Refining a nanobody against prefoldin subunit 1

The starting design is a 120-residue nanobody (VHH) that lies against the helices of prefoldin subunit 1 from a flowering plant (Magnoliopsida). Every structure and binding outcome here is a model's prediction, with no assay behind it.

Target sequence: MADEANRTAFMEIQGHMIETTGKLKQVQNQMRNKEGEKKRAFLTLEELRQLSDDTNTYKSIGRTRFVLEPKSALMSEQEQKLKDSEAAIAGLQTSKEYLEKQMAEVENNLRELLQQDPGLARQIMSMTVM

Starting nanobody: QVQLQESGGGLVQAGGSLRLSCAASGSTFGILVMGWYRQAPGKEREQVAGIIGRDVPVYADSVKGRFTISRDNDTVYLQMNSLKPEDTAVYYCAAIDYVNRRRGDSPAYWGQGTQVTVSS

Numbering runs sequentially along each chain, not by an antibody scheme. The nanobody's CDR1 rests on the target's N-terminal helix, between F10 and G22. CDR2 covers a hydrophobic patch of target L114, A121, I124 and M125, with salt bridges to E107 and R111 alongside. CDR3 reaches target Q14 and T128, while framework Y37 and Q47 meet the target around M125.

Each candidate is compared with the parent sequence, the best design so far. Substituted residues are always the nanobody's, and the residues they contact are the target's.

1. Problem: In CDR2, I52 packs against L114, A121, I124 and M125, and G53 grazes L110. What do I52S and G53S do? Solution: Predicted affinity decreases, and no reliable pose emerges. Serine is probably too small and polar to cover the hydrophobic patch, though G53S may contribute.

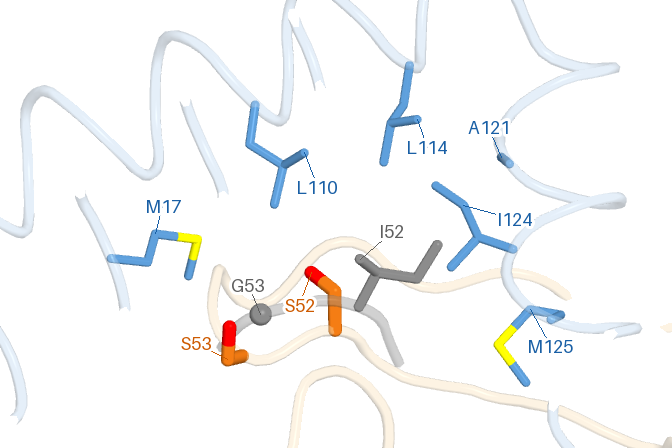
I52S and G53S near target L110, L114, I124 and M125, with old side chains gray, new ones orange and target residues blue. Throughout, dashed lines are the polar contacts of just the one model drawn; the description keeps to bonds found in a majority of the models.

2. Problem: L32 in CDR1 lies against F10, Q14 and M17, while R101 in CDR3 just brushes M127. How does L32M with R101Y fare? Solution: Predicted affinity is essentially unchanged, and the parent stays. The pose shifts, with M32 retaining only Q14 and Y101 settling against F10, I124 and M127. The gain at one position may offset the loss at the other.

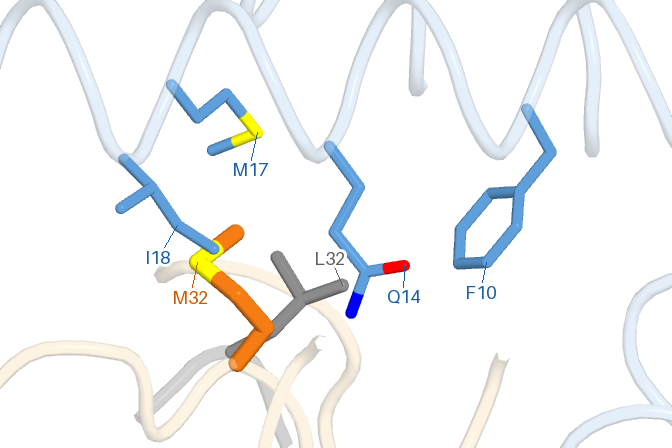
L32M beside target F10, Q14 and M17.

3. Problem: What if I52, on the hydrophobic patch, and G53, near L110, are replaced through I52T and G53K? Solution: The candidate comes out behind in the prediction and cannot be placed with confidence. Threonine keeps isoleucine's branching but offers less nonpolar surface, and lysine may crowd the space beside it.

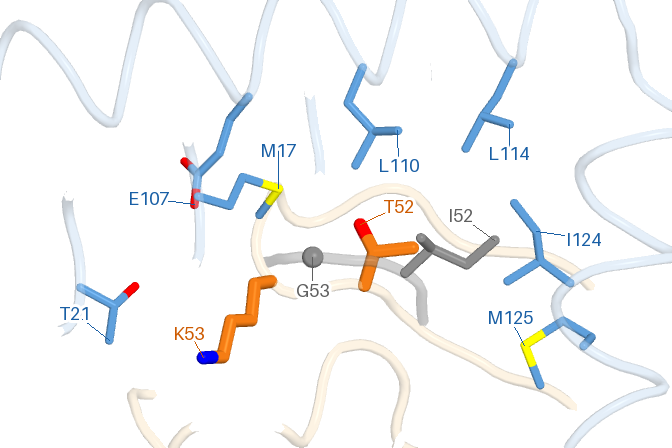
I52T and G53K near target E107, L110, L114 and M125.

4. Problem: In CDR1, F29 rests on I18, T21 and G22, and L32 on F10, Q14 and M17; V99 in CDR3 has no steady partner. What follows from F29S, L32K and V99N? Solution: This is expected to be a weaker binder, with no dependable pose. All three exchange hydrophobic side chains for polar ones, which plausibly suits this helix face poorly.

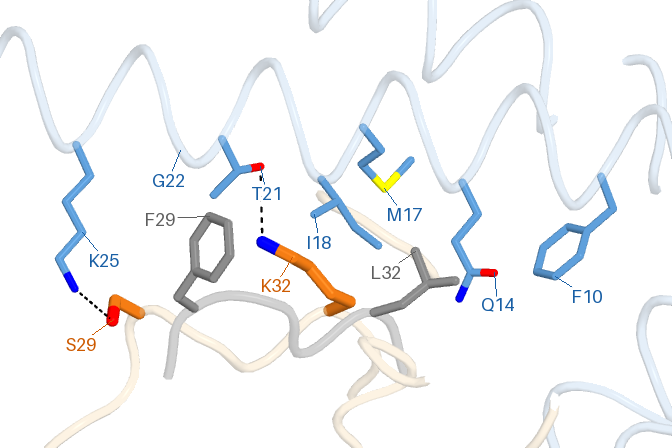
L32K and F29S along target F10, M17, I18 and T21.

5. Problem: Next to I52 and its hydrophobic partners, D55 forms a salt bridge with R111. How do I52R and D55N affect CDR2? Solution: The candidate underperforms in silico, and its placement is uncertain. Putting a positive charge on the patch and removing the negative one opposite R111 could each be costly.

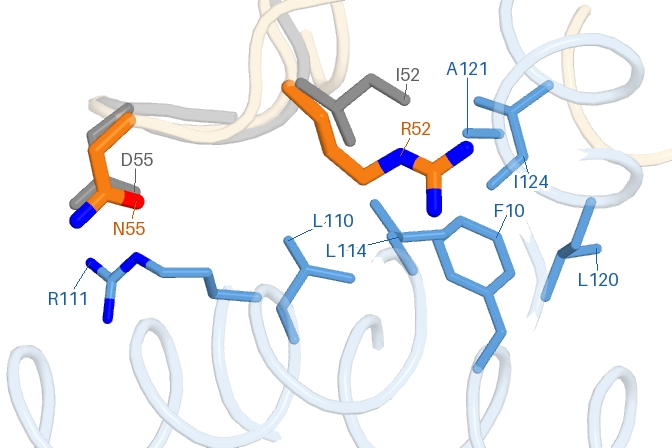
I52R and D55N near target R111, L114 and I124.

6. Problem: I52 covers the patch around M125, and Y98 in CDR3 leans on Q14. What comes of I52E with Y98P? Solution: Predicted affinity decreases, leaving no convincing pose. Proline may distort CDR3, but every polar replacement of I52 so far has accompanied a loss, suggesting a need for hydrophobic bulk there.

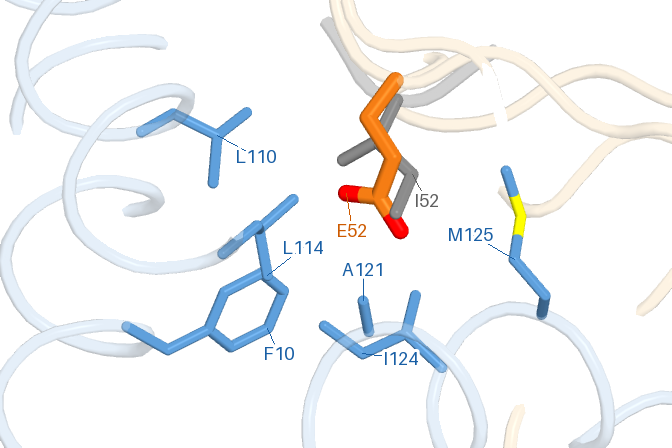
I52E among target L114, A121, I124 and M125.

7. Problem: F29 contacts I18, T21 and G22, V56 in CDR2 contacts R111 and L114, and I96 in CDR3 contacts T128. How do F29Y, V56G and I96A perform? Solution: The prediction puts them behind the parent, without a trustworthy pose. Trimming two side chains probably sacrifices packing, and the effect of tyrosine's hydroxyl cannot be separated out.

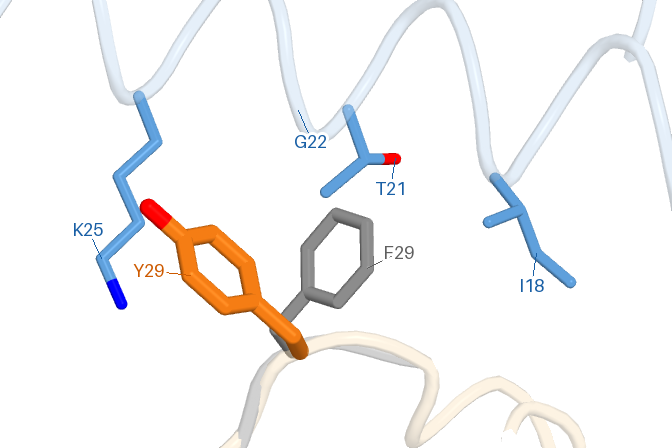
F29Y beside target I18, T21, G22 and K25.

8. Problem: G50 in CDR2 sits just within reach of M125, and V56 lies on R111 and L114. What is the effect of G50R and V56L? Solution: A weaker binder is expected, and the model settles on no clear pose. Arginine may not fit where glycine sat, and leucine may match valine's site less well.

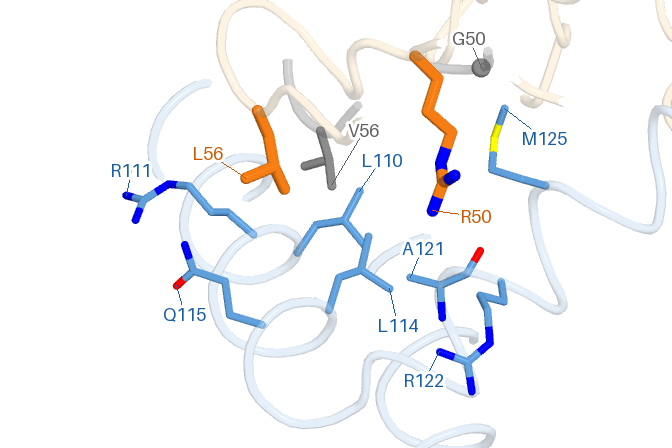
V56L and G50R near target R111, L114 and M125.

9. Problem: G50 skims M125, R54 in CDR2 packs and forms a salt bridge with E107, and I96 touches T128. What do G50Y, R54S and I96H yield? Solution: The candidate underperforms in silico and lacks a credible pose. Crowding at position 50 is again plausible, although serine also gives up the charge pair and histidine changes the surface facing T128.

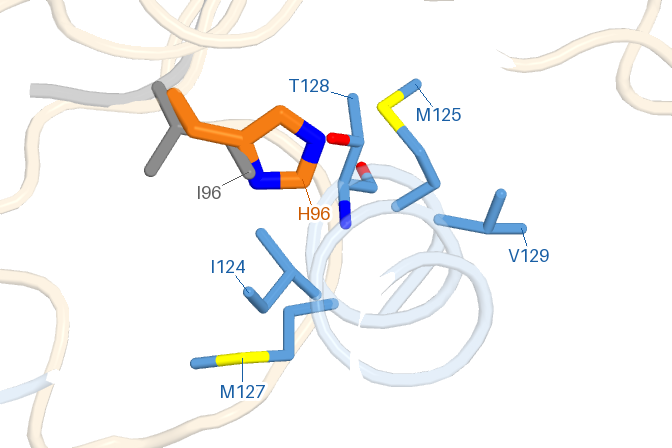
I96H near target M125, M127 and T128.

10. Problem: R54 pairs with E107, while R101 makes only glancing contact with M127. How does R54K with R101L compare? Solution: Predicted affinity increases, and this becomes the parent sequence. K54 packs against E107 without the salt bridge, and L101 lies on F10 and M127. Y98 gains M17 and a backbone hydrogen bond to Q14, while F29 loses its packing. Leucine likely suits these nonpolar neighbors better than arginine, though neither substitution is tested alone.

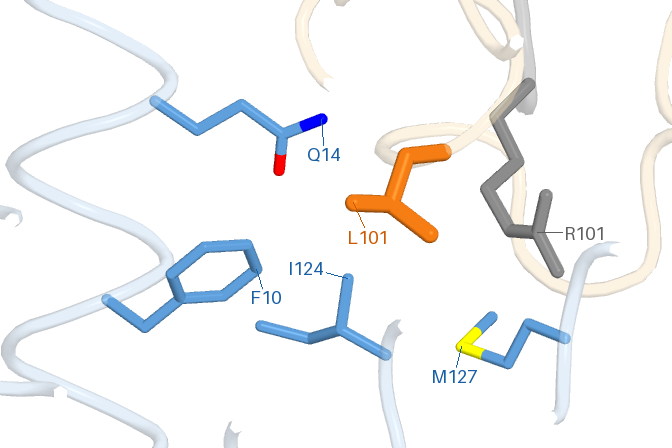
R101L beside target F10, I124 and M127.

11. Problem: In this parent, L32 packs against F10 and I96 against T128. What happens with L32F and I96L? Solution: The candidate comes out behind in the prediction. Yet F32 reaches F10, M17 and L110, L96 keeps T128, F29 regains T21 and G22, and Y98 packs on Q14. The contacts do not explain the loss.

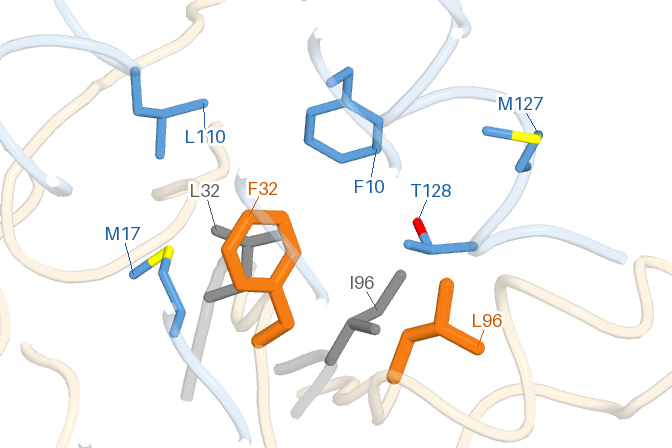
L32F and I96L with target F10, M17, L110 and T128.

12. Problem: V33 in CDR1 touches M125, I96 touches T128, and L101 lies on F10 and M127. What do V33I, I96V and L101P bring? Solution: The candidate outperforms in silico and is the new parent. I33 keeps M125, and V96 has no steady contact. P101 packs against R7, F10 and M11, with a backbone hydrogen bond to Q123. F29 picks up T21 and K25, while Y98 trades M17 and its hydrogen bond for packing on Q14. Proline may stiffen CDR3 in a shape that reaches both target segments, but the credit belongs to the set.

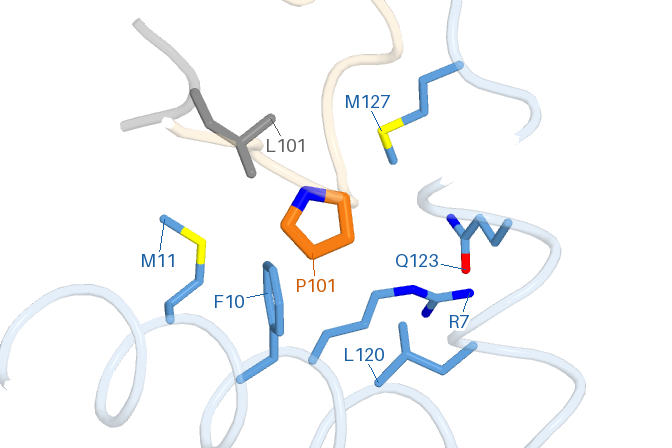
L101P among target R7, F10, M11 and Q123.

13. Problem: F29 now rests on T21 and K25, and N100 in CDR3 on M11. Where do F29L and N100D leave the design? Solution: It is expected to be a stronger binder, and both substitutions carry forward. L29 only brushes I18 and T21, and D100 keeps M11. Nanobody S27 gains a backbone hydrogen bond to K25 and I33 reaches I124, while V58 loses R122. The smaller leucine may let CDR1 reseat, though the aspartate could matter too.

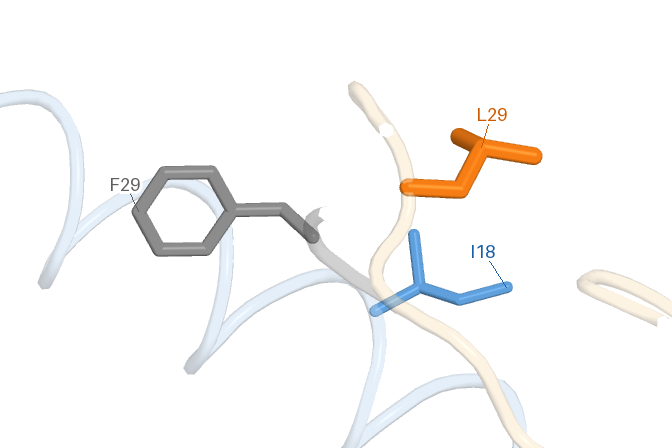
F29L beside target I18.

14. Problem: L32 contacts F10 and M17, D100 contacts M11, and P101 spans R7, F10, M11 and Q123. How do L32Y, D100L and P101G fare? Solution: Predicted affinity decreases. Y32 keeps M17 and hydrogen-bonds to Q14 but leaves F10, L100 moves to Q14, and G101 merely grazes M127. L29 and V58 gain packing, while I33 loses I124 and the backbone hydrogen bonds of S27 to K25 and K54 to E107 disappear. Losing proline's packing and rigidity is a likely contributor.

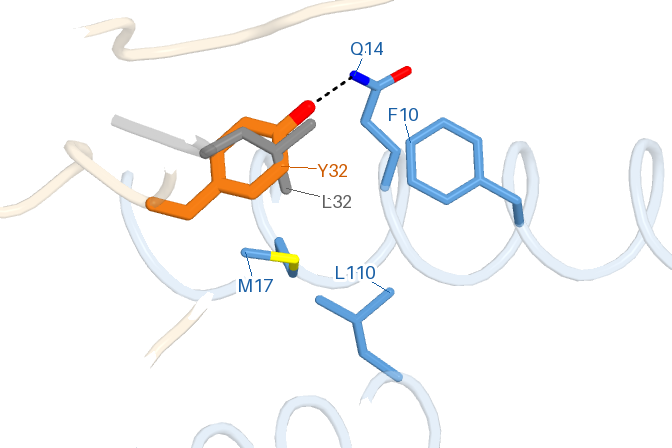
L32Y near target F10, Q14 and M17.

15. Problem: D55 pairs with R111, and S106 in CDR3 lightly touches M127 and T128. What results from D55N and S106R? Solution: The candidate underperforms in silico. N55 hardly reaches R111, and R106 only skims M127. The lost salt bridge is the likeliest cause, consistent with candidate 5.

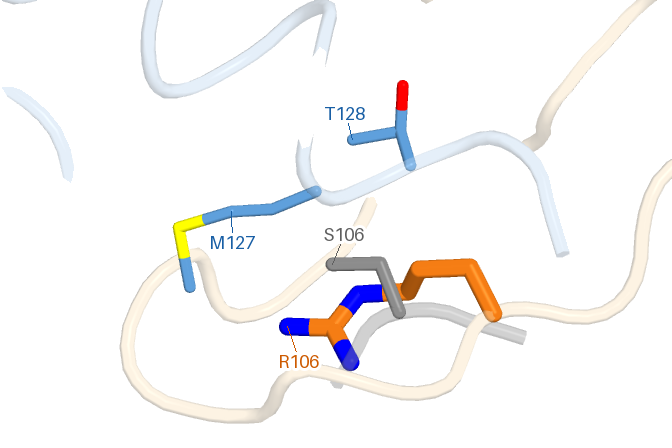
S106R beside target M127 and T128.

16. Problem: L32 lies on F10 and M17, and V99 now packs against F10 and I124, with a backbone hydrogen bond to Q14. What do L32A and V99S do? Solution: Predicted affinity decreases sharply, and no reliable pose remains. Both substitutions shrink side chains that cover F10, probably hollowing out the interface.

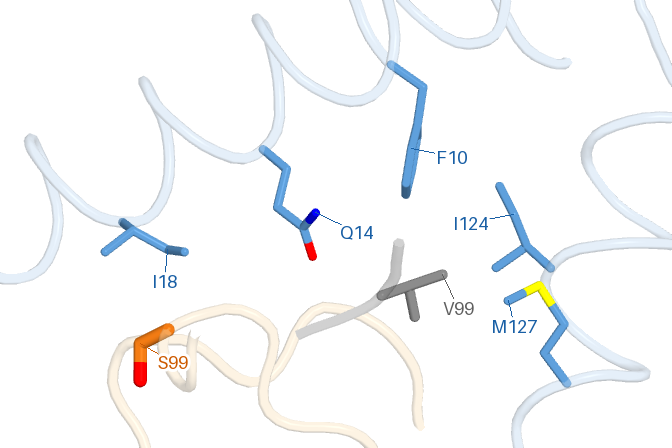
V99S near target F10, Q14 and I124.

17. Problem: G50 has slight contact with M125, as D105 in CDR3 does with M127. How does G50D with D105Q perform? Solution: It comes out far behind in the prediction, with no settled pose. D105Q may contribute, but arginine, tyrosine and aspartate at position 50 all accompany losses, suggesting little room for a side chain.

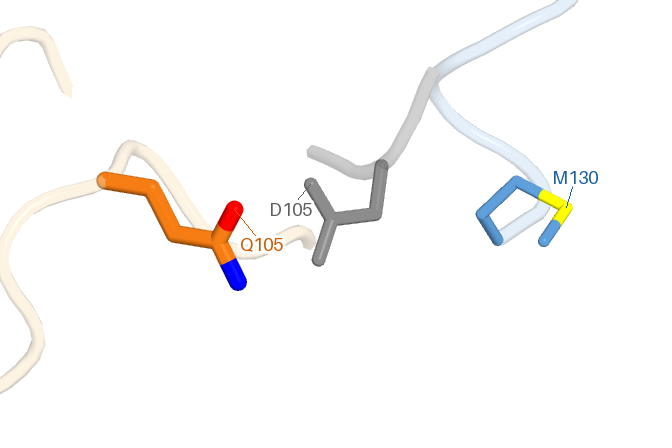
D105Q near target M130.

18. Problem: V58 in CDR2 packs against A121 and M125, and D105 brushes M127. What changes with V58I and D105S? Solution: Predicted affinity holds about level, so the parent stays. I58 adds R122, S105 hydrogen-bonds to the M127 backbone, and P101 gains L120, while I33 loses I124. Both positions appear to tolerate these modest changes.

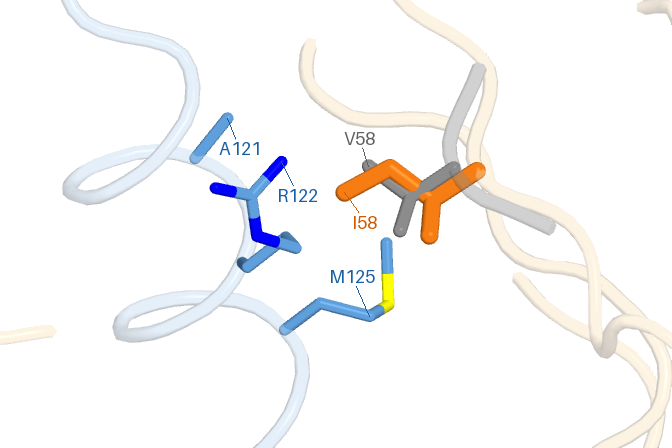
V58I beside target A121, R122 and M125.

The best design is candidate 13, carrying F29L, V33I, R54K, I96V, N100D and R101P relative to the start. It comes out far ahead of the starting design in the prediction, and its modelled interface is moderately confident.

Final nanobody: QVQLQESGGGLVQAGGSLRLSCAASGSTLGILIMGWYRQAPGKEREQVAGIIGKDVPVYADSVKGRFTISRDNDTVYLQMNSLKPEDTAVYYCAAVDYVDPRRGDSPAYWGQGTQVTVSS

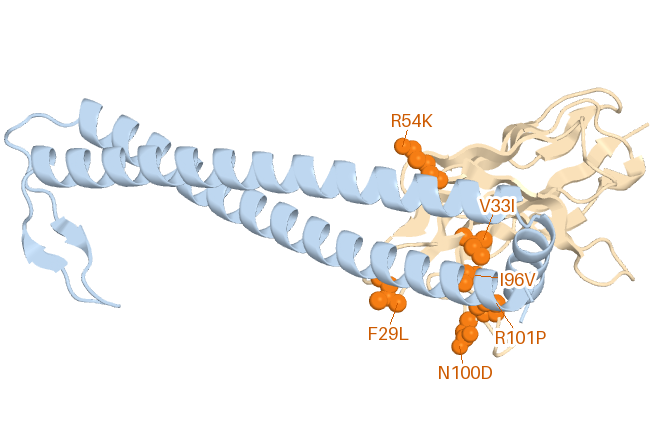
The final complex, with the target pale blue, the nanobody pale orange and side chains that differ from the start as orange spheres.

The predictions favor hydrophobic cover for two neighboring target surfaces. The patch of L114, A121, I124 and M125 takes medium aliphatic side chains from nanobody I52, I33, V56 and V58. The helix face around target F10, M11 and M17 takes nanobody L32, Y98, V99 and a compact, rigid P101.

Around this core, the predictions favor an acidic residue at nanobody position 55, opposite target R111. In the final model, nanobody K54 meets target E107, Y37 hydrogen-bonds to target T128, and R102 forms a salt bridge with target E4 and a hydrogen bond with target T8.

They disfavor polar or charged residues at nanobody position 52, replacing G50, neutralizing D55, aromatic rings at 32, and shrinking 32 and 99 together. Because every candidate combines substitutions, these preferences are inferences, and added contacts alone do not guarantee higher predicted affinity.